# Mutating a minibinder against an NADPH-dependent FMN reductase-like protein

The target was the NADPH-dependent FMN reductase-like domain-containing protein from Candidatus Bathyarchaeota archaeon.

Target sequence: MRRIELKVVGIVGGPKHDGNTFKLVRAVLDGALEAGHTTVLWRLKDIYIGHLGYFADEMLPPNDDFEKMQADLESMGAMVIGAPIWYGQVDTRTFNWINRTYVYNKHYSEENALKWPNAKPVNIITYGREEENAYDNVLEWLDGVWNWYGMQKSINLTAAGTGDNPVEKRLELLKQAKMIGRSL

Starting binder: MSREGVLFELLEEARERVKAEFERTGLAAIAAQRTPEGVAARIRLQREIKALYMELKAEYLREEEERRR

A model of the two together, with the target as the first chain:
């Protein structure tokens, strides 16, 4: 059966260029390429995204690198977002990026407001704790955000114990990530 | 009304004026598209609102200072 070609947007949080989280997002994107999709990758560490504020001077979006992502976000059929867990939540860059999707909230403006009823979200979290369900609450929270934007139910992937067992050595996990990409 | 309340009203005035100009010039139809051109038009809209807001804010603050003399 022929699959509909999608644009798959990868978004990588965390501080490292080639860290555990990147490797998993890359593997998912590689699987998507094998399935005939197009892919684009955004490393949040490589761009500047200012935070939202409260006061009138702060309610307008900054002229920063979030603007560069908008064409990809508005045309995506799948989103692959990966983040390390810091202090019980996605890292600060990822959390800030999620806040900045406010440009697509109707309370910001009717012109920018957007829902993605056909988009397929993939959530990837990585962390040092050994318990594989330690941050399932973060995965549930992410799915809730994407569901509010109208997206399909998320596919989740977790890499626990990355301090002692880095992703680069976990061939079955990398294979699982690639199979997720092929399934989009 | 507080200063911050006035600033929010100036922001809303800027939004309304720039949106009206976009409607008049046909840019609003482009901005409604989910294309690269639509994205660019909406980014332009935000930048023009910001520019007008900052202008209105500067005028307000100057007038406020003059009233205190």

However plausible they look, the structures and binding effects below were all computed, not measured.

## Design 1: F8M

F8M probably left the binder holding the target about as tightly, going by the prediction. In binder helix 1, F8 had rested against target F55, A56 and M59, while methionine reached only A56. The contacts did not explain why this cost so little. The starting sequence remained the working design.

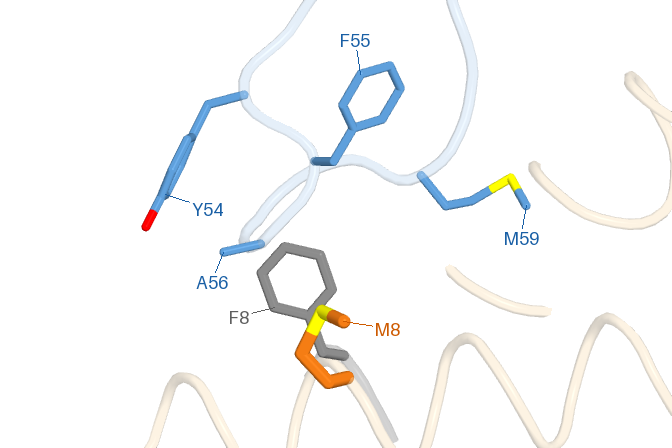
F8M near target Y54, F55, A56 and M59, with the old side chain gray, the new one orange and target residues blue. In every panel, a dashed line is a polar contact in that particular model; some don't hold up in repeat predictions, and the text doesn't count them.

## Design 2: R34K and R42L

In the R34K/R42L variant, the predicted interaction was greatly weakened. Both arginines, in the binder's loop and helix 3 respectively, had formed salt bridges with target E74 and contacted target N112. The variant could not be placed reliably. Lysine offers fewer hydrogen bonds and leucine has no charge, so either mutation could have contributed.

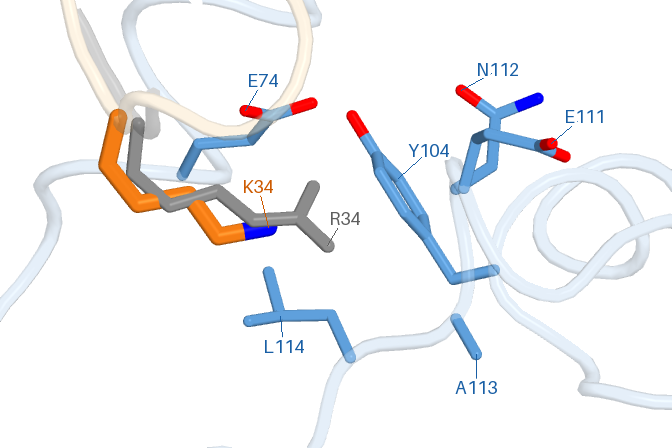
R34K laid onto the earlier pose, near target E74, N112, A113 and L114.

## Design 3: Y53E

Predicted affinity went sharply down with Y53E. The helix 3 tyrosine had lain against target A56 and D57, hydrogen-bonding to the latter. No dependable binding mode emerged, perhaps because glutamate removed the ring and put a negative charge beside an aspartate.

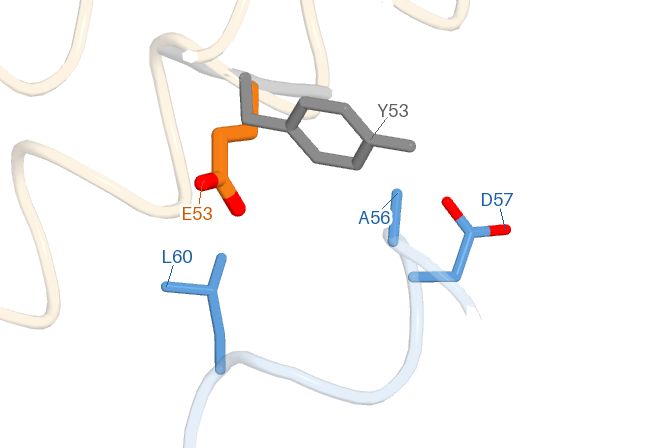
Y53E laid onto the earlier pose, near target A56, D57 and L60.

## Design 4: L45R and M54Y

The model suggested that L45R with M54Y greatly enhanced recognition of the target. Neither helix 3 position had made steady contact before. Now R45 leaned on target E111 and hydrogen-bonded to its backbone, while binder Y54 met target D57 and P62 and bonded to the L60 backbone.

Longer-reaching polar groups apparently extended the interface, outweighing R34's lost salt bridge to target E74, though neither mutation could be credited alone. Both entered the working design.

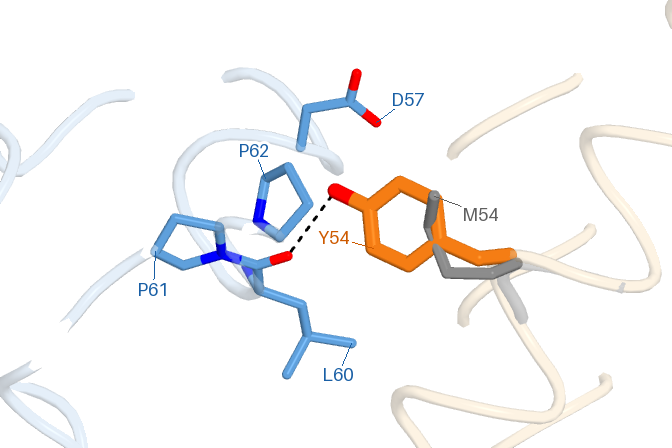
M54Y near target D57, L60, P61 and P62, with the old binder laid onto the new pose.

## Design 5: Q46N

Taken alone, Q46N was expected to bind far less tightly than the working design. The helix 3 glutamine had hydrogen-bonded to target Q70 and N112, whereas asparagine bonded to target Y108. One methylene shorter, it probably could not span the original partners.

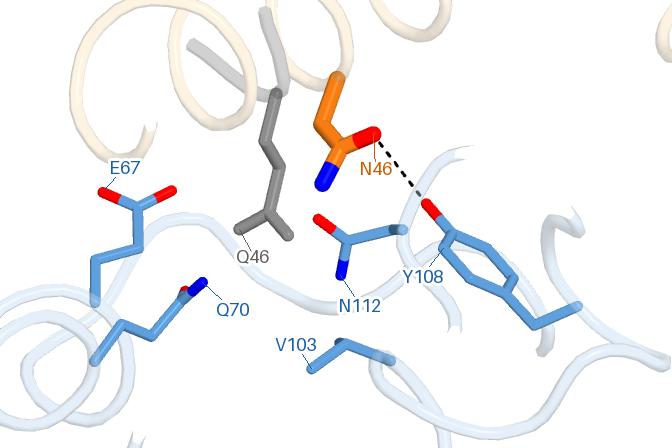
Q46N with target Q70, Y108 and N112.

## Design 6: F8I

F8I left the binder with a much looser predicted grip. The ring had covered target Y54, F55, A56 and M59, but isoleucine only grazed A56, and binder L11 lost that residue too. A side chain branching so near the backbone may have fitted this patch poorly.

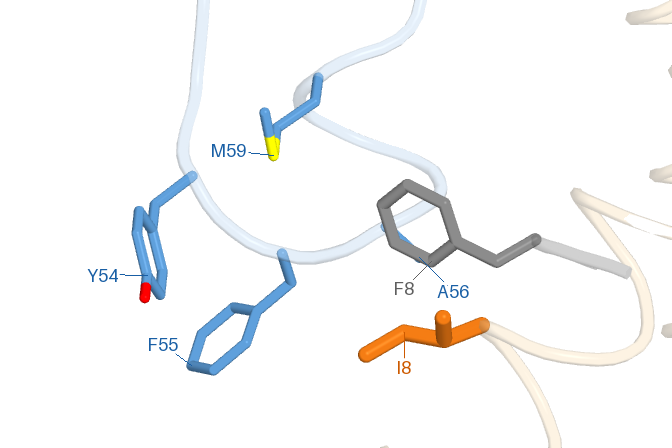
F8I with target Y54, F55, A56 and M59.

## Design 7: V39A

In the V39A variant, the modelled interaction was roughly preserved. Valine in helix 3 had sat against target A71 and E74, while alanine merely brushed E74, suggesting that this packing contributed little. The working design kept valine.

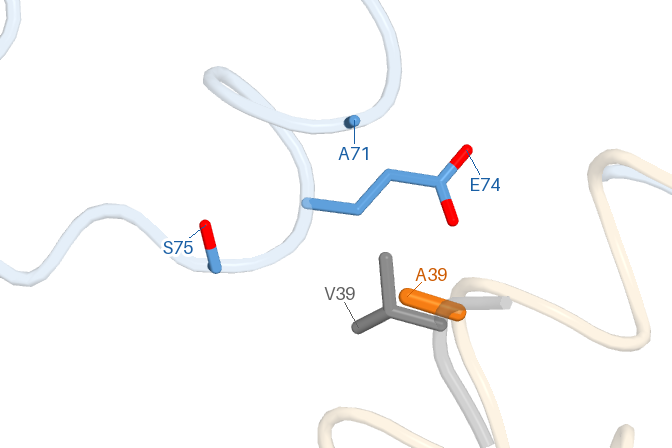
V39A with target A71, E74 and S75.

## Design 8: K50Y and Y54R

Computed affinity fell steeply with K50Y and Y54R. Tyrosine at binder position 50 kept the hydrogen bond to the target P61 backbone but gave up lysine's salt bridge to target E67. R54 made no lasting contact where tyrosine had engaged target D57, L60 and P62, and the binder shifted. Either loss could have mattered.

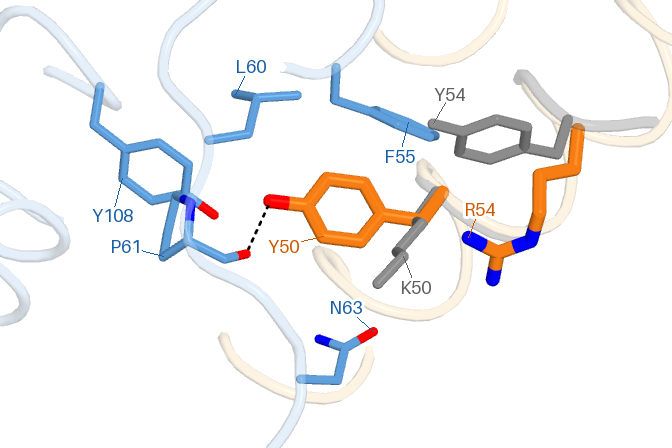
K50Y and Y54R near target L60, P61 and N63, with the old binder laid onto the new pose.

## Design 9: E4L

The model suggested that E4L hindered recognition. Both side chains touched target F55 from helix 1, so that contact did not explain the decline. The binder did move, however, and its L11 came away from target A56 and L60, a possible indirect cost.

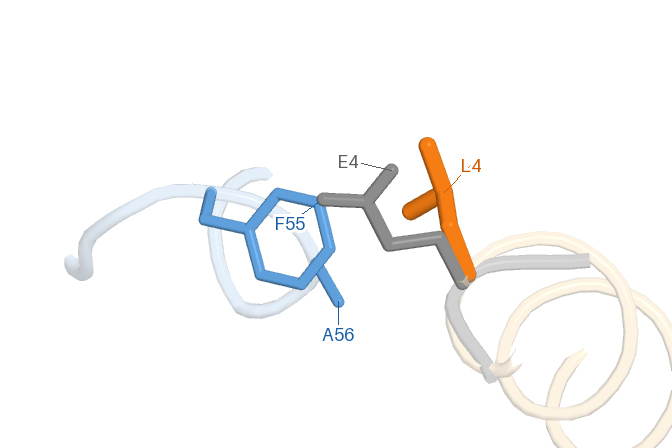
E4L near target F55 and A56, with the old binder laid onto the new pose.

## Design 10: F8M alongside R45 and Y54

On this background, F8M was predicted to bind far more tightly than the working design. Methionine kept target A56 and M59 while giving up target Y54 and F55. In design 1 it had missed M59, so its flexible chain may have settled better here, though the contacts alone did not explain so large a gain. F8M was carried forward, showing why a neutral mutation can deserve retesting after other changes.

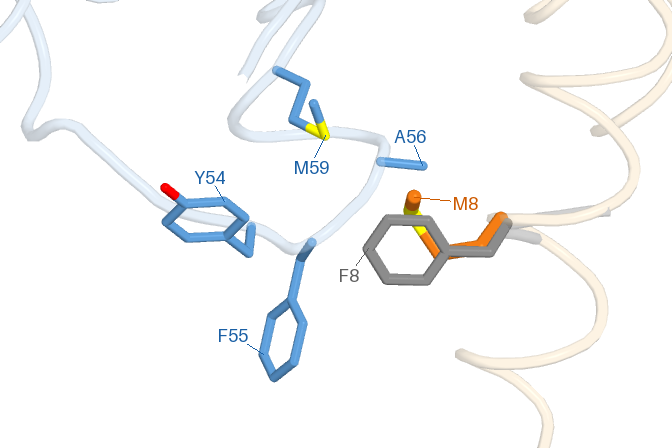
F8M with target Y54, F55, A56 and M59.

## Design 11: E4F and L11P

E4F with L11P probably loosened binding a great deal, according to the model. E4 had touched target F55 and bonded to the A56 backbone, whereas F4 found no steady partner. L11 had nestled against target A56, M59 and L60, whereas proline only skimmed A56. Proline may also have distorted helix 1, consistent with the binder's changed position, but the two effects were not separated.

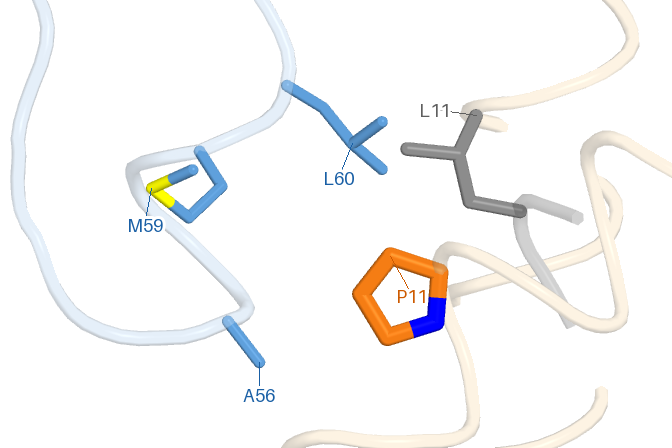
L11P with target A56, M59 and L60.

## Design 12: R42I and Q46N

In the R42I/Q46N variant, the computed interaction was much weaker, with no trustworthy placement. R42 had paired with target E74 and contacted N112 and L114, while Q46 had linked target Q70 and N112. Q46N had already fared badly alone, so the share due to R42I was unclear.

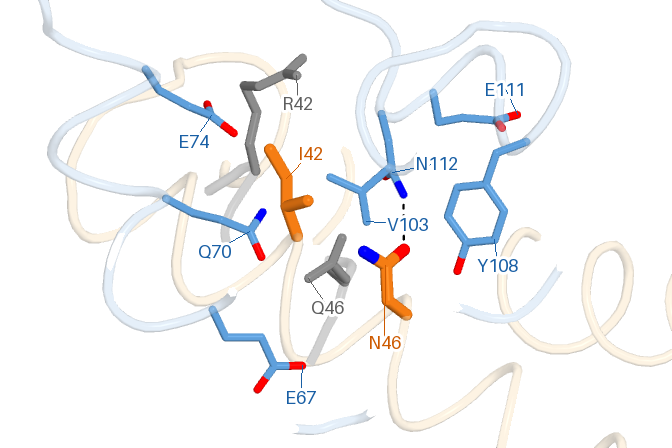
R42I and Q46N with target Q70, E74, Y108 and N112.

## Design 13: R15L

Expected affinity dropped heavily with R15L. The helix 1 arginine had lain along target E111 and formed a salt bridge with it. Leucine cannot pair with a carboxylate, which may be why no convincing complex appeared.

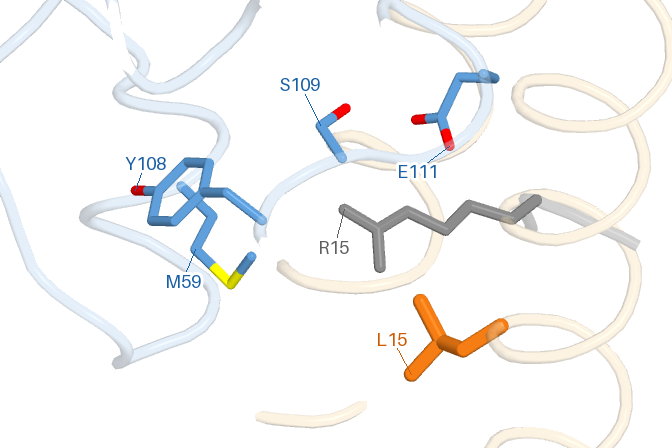
R15L laid onto the earlier pose, near target M59, Y108, S109 and E111.

## Design 14: L11E and Y53W

The model suggested that L11E with Y53W severely hindered recognition, and it left the binding mode uncertain. Glutamate brought charge to a position facing nonpolar target A56, M59 and L60. Tryptophan added bulk and lacked tyrosine's hydroxyl, the likely partner for target D57. Either was a plausible cause.

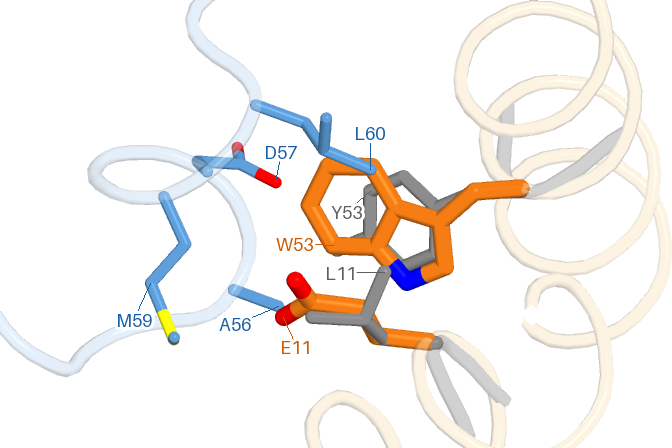
L11E and Y53W laid onto the earlier pose, near target A56, D57, M59 and L60.

## Design 15: Y53R

By itself, Y53R was predicted to bind much less tightly than the working design. Arginine traded tyrosine's contacts with target A56 and D57 for a salt bridge to target E58. The binder moved, and its E4 and M8 lost target A56. Matching the local charge apparently could not replace tyrosine's fit.

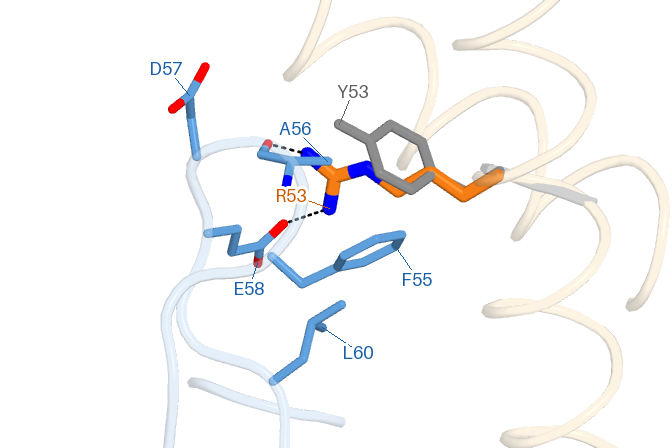
Y53R near target A56, D57 and E58, with the old binder laid onto the new pose.

## Design 16: R45T and Q46R

R45T with Q46R left predicted binding far weaker. Threonine scarcely reached target E111, losing the backbone hydrogen bond. R46 still contacted target Q70 and N112 and added a salt bridge to E74, but the hydrogen bond to Q70 disappeared, as did binder R42's to the N112 backbone. The new charge pair seemingly could not cover the combined losses.

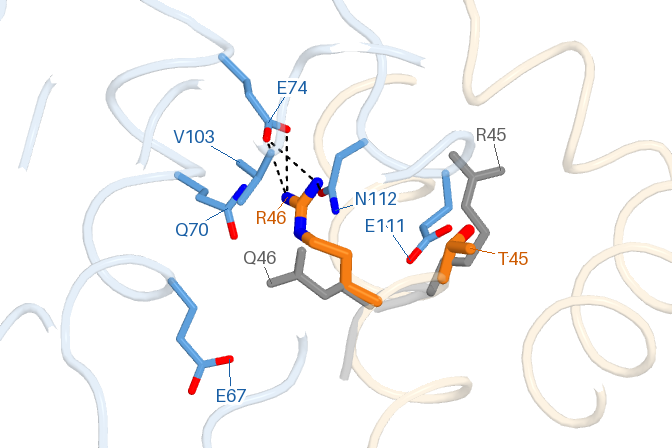
R45T and Q46R with target Q70, E74, E111 and N112.

## Design 17: M8Y and I43K

Modelled affinity went far down with M8Y and I43K, and no reliable arrangement was found. M8 had contacted target A56 and M59, and I43 in helix 3 had rested on target Q70 and A71. A rigid ring at the first site or a charge at the second may have spoiled that packing.

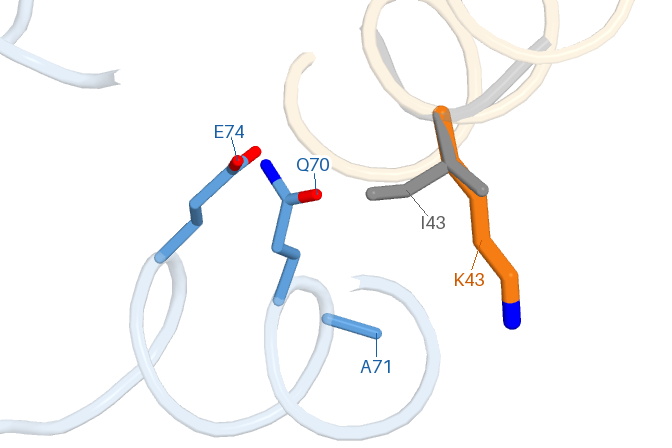
I43K laid onto the earlier pose, near target Q70, A71 and E74.

## What this target wants from a binder

The best overall was design 10, carrying F8M, L45R and M54Y. It had a confidently modelled interface and was predicted to bind far better than the start.

Final binder: MSREGVLMELLEEARERVKAEFERTGLAAIAAQRTPEGVAARIRRQREIKALYYELKAEYLREEEERRR

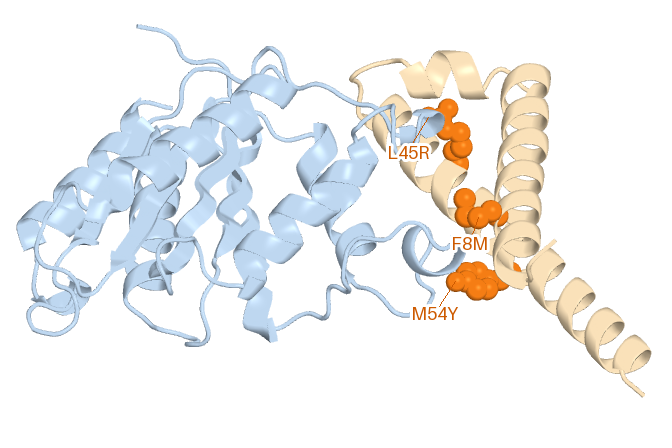
The final complex, with the target pale blue, the binder pale orange and side chains that differ from the start as orange spheres.

On binder helix 1, the predictions favored flexible methionine at 8 and leucine at 11 against the target's nonpolar patch around A56 and M59. They also favored glutamate at 4 beside target F55 and arginine at 15 opposite target E111.

On helix 3, they favored side chains with the reach for specific polar contacts: R42 to target E74, R45 to the target E111 backbone, Q46 between target Q70 and N112, and K50 to target E67. Tyrosines at 53 and 54 suited the area around target D57. Support for binder positions 11, 42, 43, 45, 50 and 54, and for loop residue R34, came only from paired mutations. Position 39 tolerated alanine.

The predictions argued against isoleucine at 8, leucine at 4 or 15, a shorter amide at 46 and either charge at 53. Proline or glutamate at 11 was also suspect, and a new salt bridge was no guarantee of improvement when existing packing and hydrogen bonds were lost.